# Side-chain requirements for a nanobody against a SEC-C domain protein

A largely helical surface that mixes tryptophans and aliphatic residues with carboxylates and basic groups poses a problem of balance: a binder must cover nonpolar patches without burying unpaired charges. Such a site, on a SEC-C domain protein from *Peptostreptococcus*, is approached here with a 121-residue nanobody. Every structure and binding outcome below is computed, and none is measured.

Target sequence: MLFQEWKNISENQASEEAEVKFWEEFLRAETYIYNDILNNKTQLVAGKVSDLAEKYNTSPEYFMGFLDGINESIEMTQDLEKIELDTQINIKIDWEKLYYNMVNVEAHWLYGLKGWEDILTEKVRKQIKKDHNRSKMVIKDDKVGRNDLCPCGSGKKYKKCCGK

Starting nanobody: QVQLVESGGGSVQAGGSLRLSCAASGVRPSWNDMGWFRQAPGKQREFVAAINLILGETYYADSVKGRFTITRDNAKNTMYLQMDSLKPEDTAVYYCNARKYVTATRAEDYWGQGTQVTVSS

Folding the sequences together gives this model.
């Protein structure tokens, strides 16, 4: 189970030193994938998992980490536990939701990527960052989803925080 | 098991200083952030300051920038908030937060019980 292998790697490193090294390596791999996507404006990420991992010069497990991270920022949430090496995926990115979510978890190495400049206007990007600093949210769709991270910065799901 | 215990709150006159501490257990350097949030009576909880545990970068809410300084002592697994030039508007319950990285766009949050800061005119 590819997703379970990803979770095991991300949760069960042998030492604190190994855990830090793992996260630095994964963040680098994840950044490479997002940088390629943003620079090419690849809104539709489609292909066999094994082929996509090879395309992005990463392991299938790290590619699953990328899918896990983007799953709340695509039009149709994927069932990650059903995805294997030979699974054909087809995901459509919601750019504004992706940027919002990256800002919300304070992933500056991702929302700071230069490729964003050709996808979202500076006004939209600045408003999203301002709303995070003030615990407000700007959303692209009509509403924040009930299971989305709350825009107030609490880290709880919206339904358990501001969306009661 | 994650535990966050705040200390250092209290009463101080405007212009004064306080230093908050958050003793953390079960939090590792591989986590994304530790930080402080505050809630004044009748208001929503708001972000104050955070420090990224991997990269060491700090950020502050505009309302506290230049007055508050967040630091971390890795050896003691303790985060500090130095609060200088305190104003009555800073009166609130201050909460320690740790954010465990799950994915690039999702995180799990853990919260302390809070410590009261009261700034009188």
């Amino acid at each position: 189970m590819l997703f379970q292998e990803w979770k095991n790697i991300s949760e069960n490193q042998a030492s604190e030193e190994a855990e830090v090294k793992f996260w630095e390596e994964f963040l680098r791999a994840e950044t490479y994938i997002y940088n390629d996507i943003l620079n090419n404006k690849t809104q539709l990420v489609a292909g066999k998992v094994s082929d996509l991992a090879e395309k992005y010069n990463t392991s299938p497990e790290y590619f699953m980490g990328f899918l896990d991270g983007i799953n709340e920022s695509i039009e149709m949430t994927q069932d990650l536990e059903k995805i294997e090496l030979d699974t054909q995926i087809n995901i459509k990115i919601d750019w504004e939701k992706l940027y919002y979510n990256m800002v919300n978890v304070e992933a500056h190495w991702l929302y700071g990527l230069k490729g964003w400049e050709d996808i979202l206007t500076e006004k939209v990007r600045k408003q999203i960052k301002k709303d995070h600093n003030r615990s407000k949210m700007v959303i692209k769709d009509d509403k924040v989803g009930r299971n989305d991270l709350c825009p107030c910065g609490s880290g709880k799901k919206y339904k358990k925080c501001c969306g009661k | 098991q994650v535990q966050l215990v705040e200390s250092g709150g209290g009463s101080v006159q405007a212009g004064g200083s306080l230093r908050l501490s958050c003793a953390a257990s079960g939090v590792r350097p591989s986590w994304n952030d530790m930080g402080w949030f505050r809630q004044a009576p009748g208001k929503q909880r708001e972000f104050v300051a955070a420090i990224n545990l991997i990269l060491g970068e700090t950020y502050y809410a505009d309302s506290v920038k230049g007055r508050f300084t967040i630091t971390r002592d890795n050896a003691k697994n303790t985060m500090y908030l130095q609060m200088d030039s305190l104003k009555p508007e800073d009166t609130a319950v201050y909460y320690c937060n740790a954010r465990k990285y799950v994915t690039a766009t999702r995180a799990e949050d853990y919260w302390g019980q809070g410590t009261q800061v009261t700034v009188s005119s």

Numbering is sequential along each chain and follows no antibody scheme. Mutations always belong to the binder, and each variant is built on and compared with the current lead. The starting design has no reliably predicted binding pose.

## Variant 1

The pair p.Asn32Ser/p.Asp109Leu is far more likely to bind, by the model, and becomes the current lead. A defined pose emerges, in which binder Ser32 (CDR1) has no consistent contact and Leu109 (CDR3) grazes target Asn104, Val105, Glu106 and Lys136. Removing a carboxylate near that glutamate may relieve repulsion, although neither mutation is isolated.

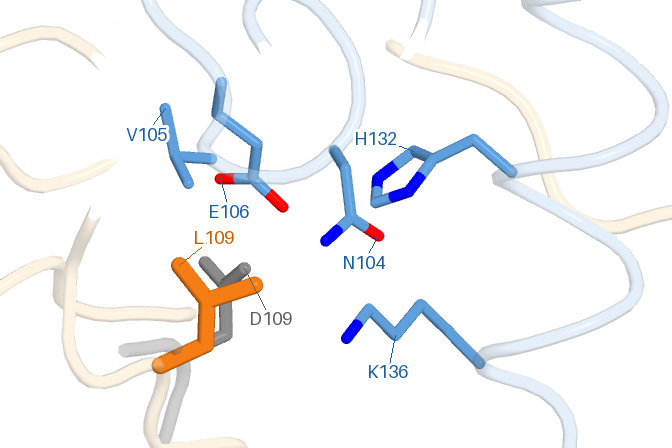
The p.Asp109Leu site near target Val105, Glu106 and Lys136 (blue), with the old side chain gray, the new one orange and the old binder overlaid on the new pose. Dashes in these pictures mark polar contacts in a single prediction; a bond that most other predictions lack is treated as absent in the text.

## Variant 2

By the score, p.Ile54Val/p.Leu55Asp/p.Tyr59Arg is inferior. In the current lead, these CDR2 residues cover target Trp23, Glu24, Leu27, Arg28, His108 and Trp109. The variant docks differently: Val54 meets target Trp109, Asp55 brushes His108, and Arg59 forms a salt bridge with Glu106 and a hydrogen bond to Asn133 but approaches the like-charged Lys136. The polar gains apparently cannot replace the nonpolar packing.

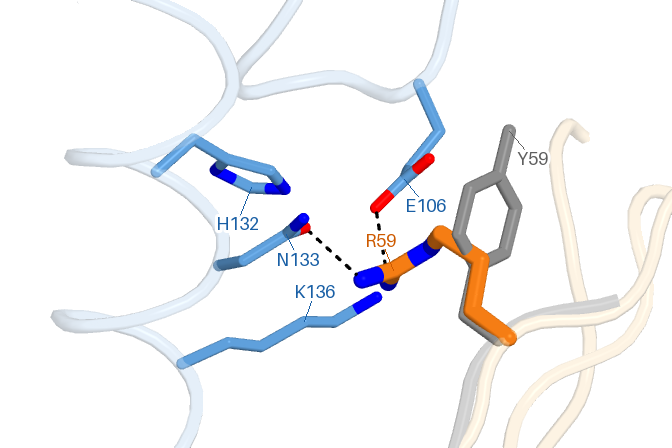
The p.Tyr59Arg site with target Glu106, Asn133 and Lys136, the old binder overlaid on the new pose.

## Variant 3

The combination p.Glu57Ile/p.Tyr101Trp/p.Thr103Tyr is predicted to destabilize the complex severely, leaving no reliable pose. Binder Glu57 only skims target Trp109, whereas Tyr101 rests on Trp23, Leu27 and Trp109, and Thr103 on Asp68 and Gly69. Enlarging both CDR3 residues may overfill the interface.

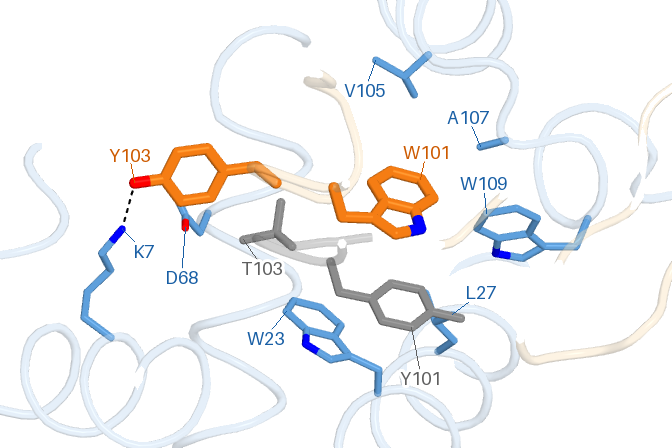
Mutations p.Tyr101Trp/p.Thr103Tyr with target Trp23, Leu27, Asp68 and Trp109.

## Variant 4

With p.Thr105Ala, the score is essentially unchanged, and the current lead stays. The threonine's hydrogen bond to the backbone of target Gly69 gives way to alanine packing on the same residue, suggesting that the hydroxyl is dispensable.

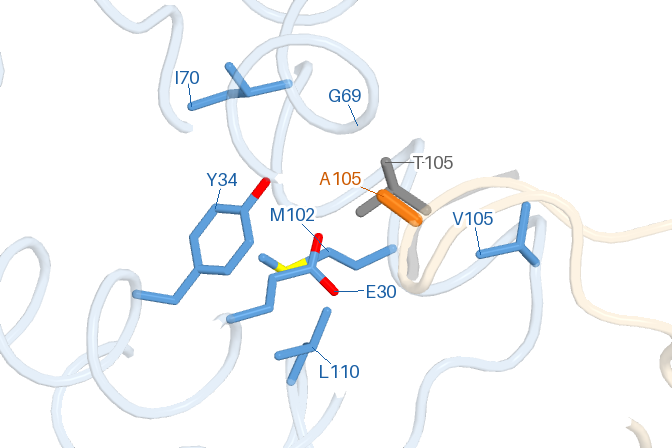
The p.Thr105Ala site with target Tyr34, Gly69 and Val105.

## Variant 5

The mutation p.Arg106Tyr is about as likely to bind, by the model, and is not retained. Binder Arg106 pairs with target Asp68 but lies near Lys7, so attraction and repulsion may offset each other. The tyrosine merely brushes target Val105. Neighboring CDR3 residues gain contacts with target Glu30, Gly69 and Glu72 while losing Trp23.

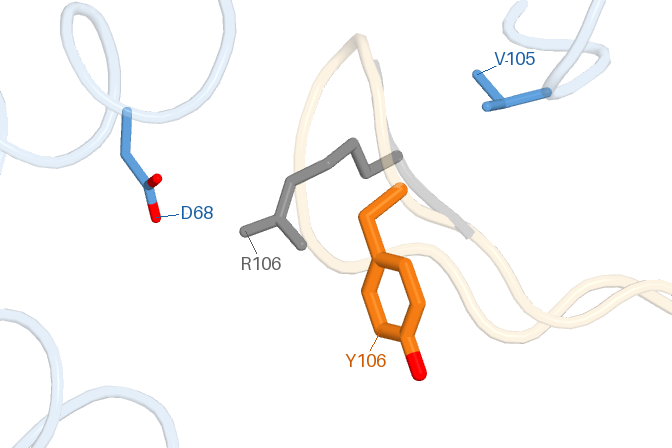
The p.Arg106Tyr site with target Asp68 and Val105.

## Variant 6

The variant p.Trp31Phe/p.Leu109Asp is far inferior by the score and has no dependable pose. Binder Trp31 makes no persistent target contact, though it could support CDR1. The restored aspartate would return negative charge to the vicinity of target Glu106, a plausible but unproven cause.

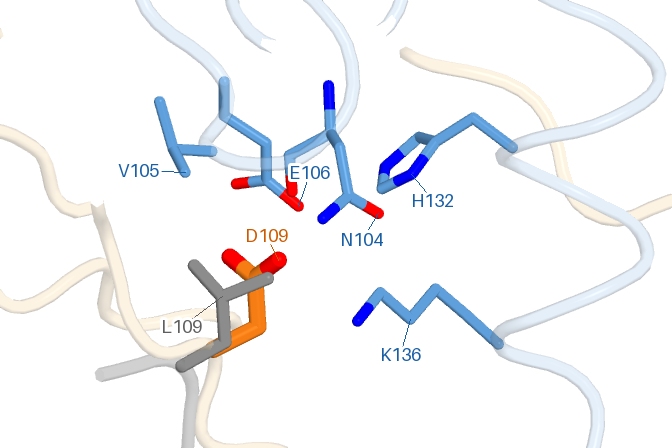
The p.Leu109Asp site near target Glu106 and Lys136, the variant overlaid on the earlier pose.

## Variant 7

A large destabilization is predicted for p.Ser30Asp/p.Ala50Asp, and the pose becomes indeterminate. Binder Ser30 hydrogen-bonds to target Glu19, which an aspartate would probably repel. Binder Ala50 lies against target His108, where a carboxylate could be costly to bury.

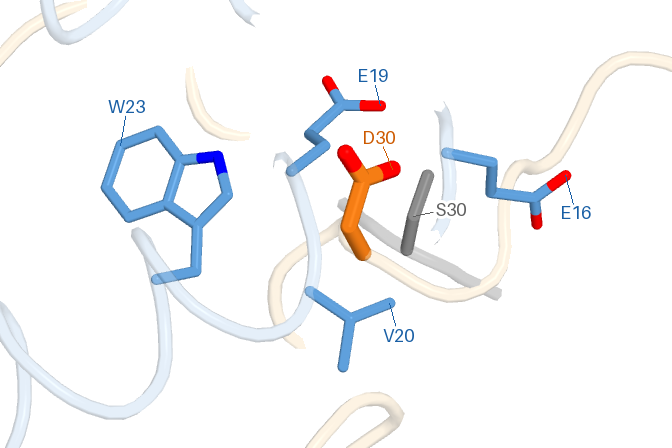
The p.Ser30Asp site near target Glu16 and Glu19, the variant overlaid on the earlier pose.

## Variant 8

By the model, p.Ala50Leu/p.Glu57Tyr/p.Arg99Tyr is much less likely to bind, and no pose is well supported. Binder Arg99, in CDR3, hydrogen-bonds to the backbone of target Val105 and packs against Glu106 and Trp109. A rigid ring there, or leucine against target His108, may not fit.

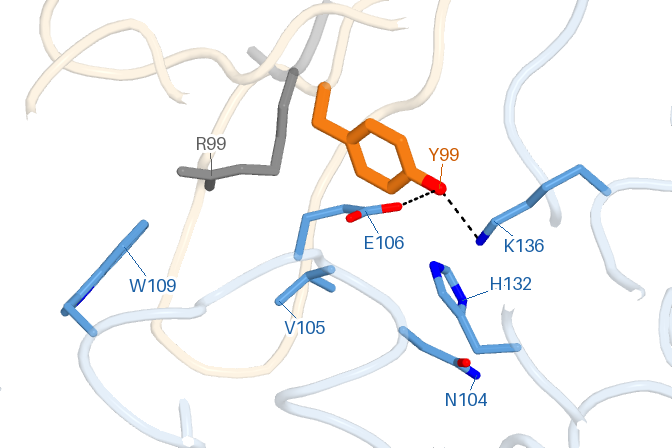
The p.Arg99Tyr site with target Val105, Glu106 and Trp109.

## Variant 9

The triple mutant p.Tyr101Pro/p.Ala104Ser/p.Leu109Asp is greatly inferior by the score, with no settled pose. Proline removes the ring covering target Trp23, Leu27 and Trp109 and may distort CDR3. Binder Ala104 has only marginal contacts, including target Glu30 and Leu110, and the returning Asp109 further confounds attribution.

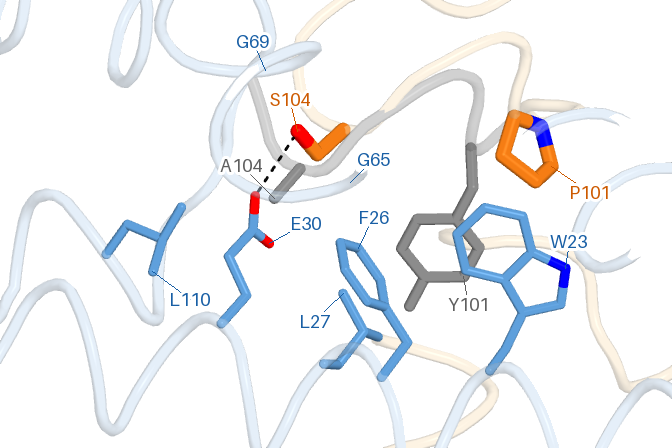
Mutations p.Tyr101Pro/p.Ala104Ser with target Trp23, Leu27, Glu30 and Leu110.

## Variant 10

Together, p.Ser30Ala/p.Ala107Leu/p.Leu109Trp are predicted to destabilize the complex strongly, and docking is unresolved. Alanine cannot maintain the hydrogen bond to target Glu19. Binder Ala107 already packs on target Val105, which Leu109 also grazes, so enlarging both may cause crowding.

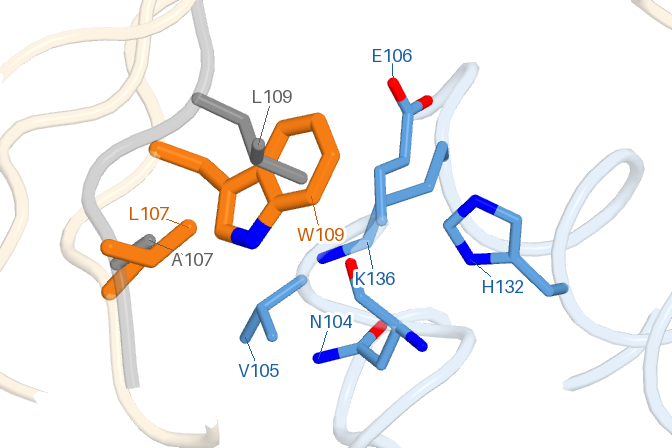
Mutations p.Ala107Leu/p.Leu109Trp with target Asn104, Val105 and Glu106.

## Variant 11

The model makes p.Leu55Ala/p.Tyr59Ala/p.Arg99Lys far less likely to bind and finds no trustworthy pose. The alanines strip away side chains covering target Leu27, Arg28, His108 and Trp109, probably a heavy loss. Lysine keeps the charge of binder Arg99 but may not reproduce its backbone hydrogen bond.

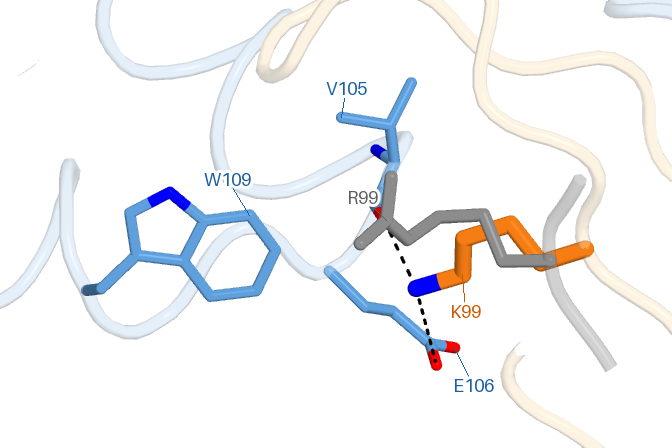
The p.Arg99Lys site with target Val105, Glu106 and Trp109.

## Variant 12

The pair p.Arg106Ser/p.Leu109Asn is inferior by the score. Serine gives up the salt bridge to target Asp68, and asparagine keeps no regular contact. Binder Asn97 loses its hydrogen bond to target Glu106, though Arg99 gains one to that residue's backbone, and Ala107 leaves target Val105. Since variant 5 tolerates losing Arg106, leucine removal is the likelier cause.

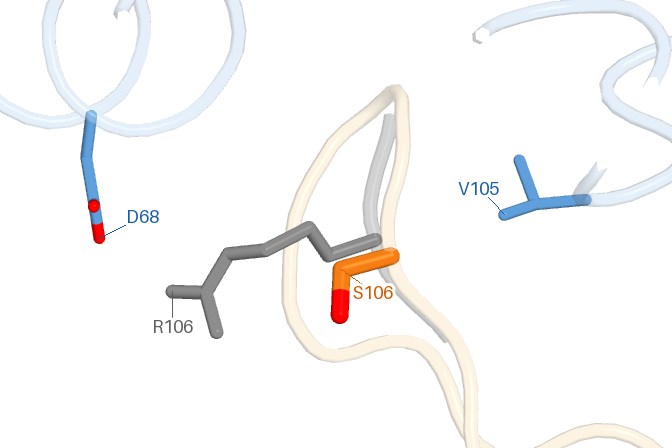
The p.Arg106Ser site with target Asp68 and Val105.

## Variant 13

The combination p.Arg99Ile/p.Val102Glu is predicted to stabilize the complex and becomes the current lead. Ile99 forfeits the backbone hydrogen bond and packs only on target Glu106, while Glu102, like the valine, skims Trp23. Binder Tyr101 exchanges target Trp23 for Glu30 and Val105, Ala104 gains Gly69, and Tyr59 loses Trp109. The benefit may come from CDR3 resettling, as the mutated residues' own contacts do not explain it.

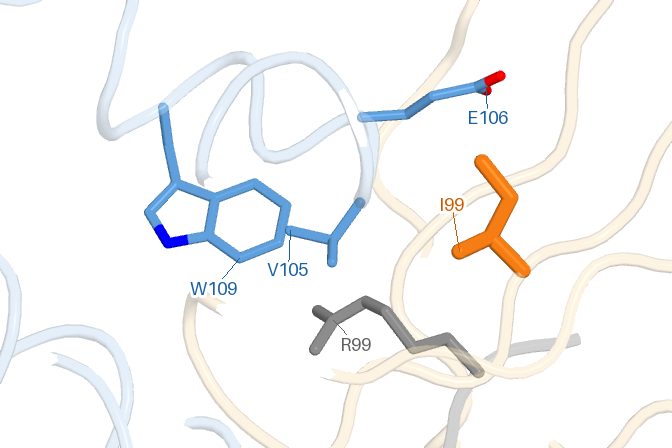
The p.Arg99Ile site with target Val105, Glu106 and Trp109.

## Variant 14

With p.Thr105Val, binding is less likely, by the model. Valine packs on target Glu72 and Asn101, as threonine now does, but the pose shifts and framework Arg45 loses its packing on target Lys136. A second methyl group may be awkward beside these polar residues.

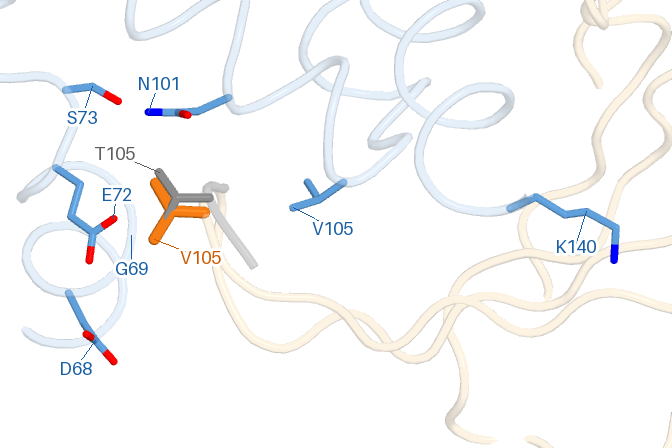
The p.Thr105Val site with target Gly69, Glu72 and Asn101.

## Variant 15

Destabilization is predicted for p.Arg28Lys/p.Tyr101Val. Lysine preserves the salt bridge to target Glu19, but valine only grazes target Val105, abandoning the tyrosine's packing on Leu27 and Trp109 and its hydrogen bond to Glu30. Binder Ser30 also loses its hydrogen bond to target Glu19, while Asp33 gains one to His108. The missing ring is the more probable cause.

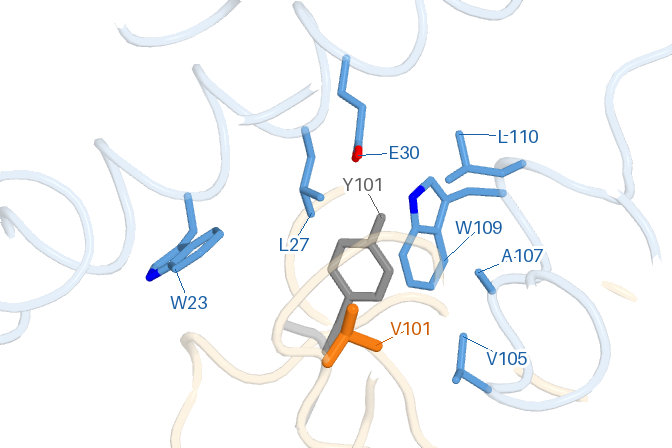
The p.Tyr101Val site with target Leu27, Glu30, Val105 and Trp109.

## Variant 16

Repeated in the new background, p.Thr105Ala is superior by the score and is carried forward. Alanine keeps the packing on target Glu72 and Asn101, while binder Asn52 gains target Trp109 and Leu109 gains Lys136. A smaller residue may permit closer seating. The neutral result in variant 4, where threonine bonds to target Gly69, suggests that this benefit depends on context.

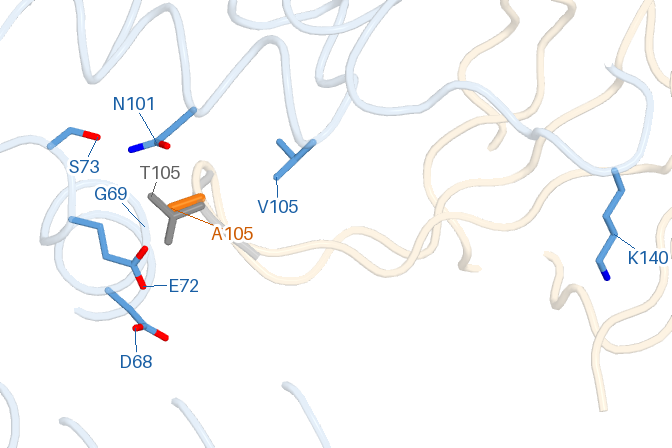
The p.Thr105Ala site with target Glu72 and Asn101.

## Variant 17

The mutation p.Arg106Asn leaves predicted stability about the same and is not adopted. Both the salt bridge to target Asp68 and the proximity to Lys7 disappear, again perhaps canceling. Asparagine brushes target Val105, and framework Gln44 gains contact with target Met137.

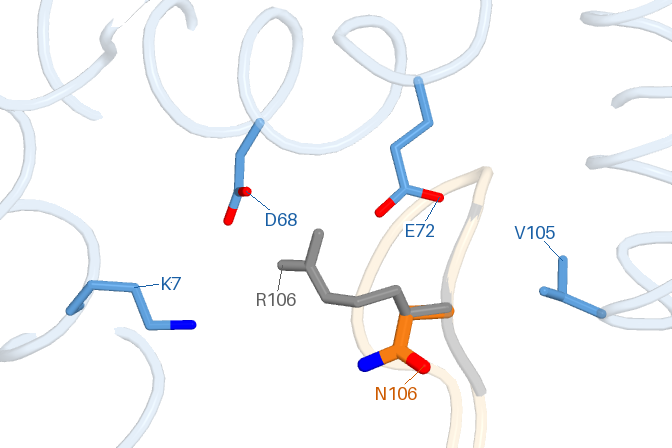
The p.Arg106Asn site with target Lys7, Asp68 and Val105.

## Variant 18

The variant p.Asp33Ser/p.Ile99Gln/p.Thr103Ser is more likely to bind, by the model, and becomes the current lead. Gln99 hydrogen-bonds to the backbone of target Val105 and Glu106 and packs on Trp109. Ser33 gives up the aspartate's hydrogen bond to target His108, Ser103 trades packing on Asp68 and Gly69 for glancing contacts, and binder Arg45 and Leu109 each lose an interaction with target Lys136. The neutral amide plausibly outweighs these losses, though its effect is not isolated.

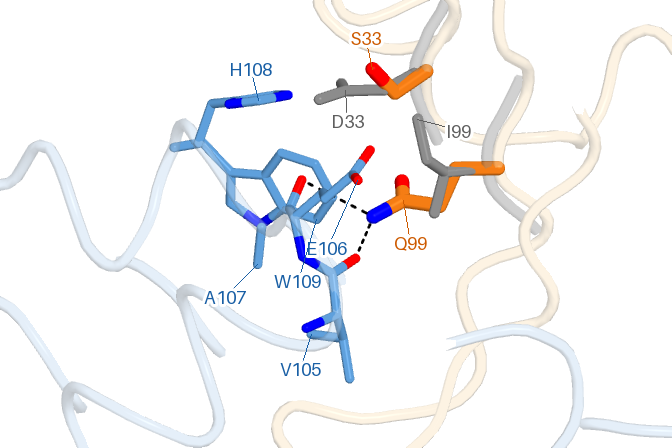
Mutations p.Asp33Ser/p.Ile99Gln with target Val105, Glu106, His108 and Trp109.

## The resulting design

Variant 18 is the best overall, with a confidently predicted interface and a score far superior to the start. It carries p.Asn32Ser/p.Asp33Ser/p.Arg99Gln/p.Val102Glu/p.Thr103Ser/p.Thr105Ala/p.Asp109Leu.

Final nanobody: QVQLVESGGGSVQAGGSLRLSCAASGVRPSWSSMGWFRQAPGKQREFVAAINLILGETYYADSVKGRFTITRDNAKNTMYLQMDSLKPEDTAVYYCNAQKYESAARAELYWGQGTQVTVSS

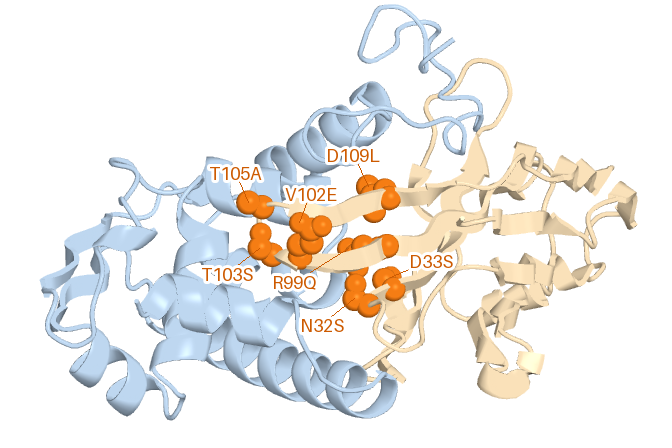
The final complex, with the target pale blue, the binder pale orange and side chains differing from the start as orange spheres.

## What the predictions favor

The predictions favor nonpolar cover for target Trp23, Leu27, His108 and Trp109, supplied by binder Ile54, Leu55, Tyr59 and Tyr101, whose hydroxyl also reaches target Glu30. Polar partners complete the interface: binder Arg28 and Ser30 for target Glu19, Asn97 for Glu106, and Gln99 for the backbone of Val105 and Glu106. Small residues appear suited to binder positions 50, 103, 105 and 107, and leucine to 109. Binder Arg106 bridges to target Asp68 and Glu72, yet proves replaceable in earlier leads.

The changes to avoid are aspartate at binder positions 30, 50 or 109, added bulk at the small positions, and loss of the large CDR2 side chains or Tyr101. Most of these cautions rest on combined mutations, so they are inferences about predicted binding.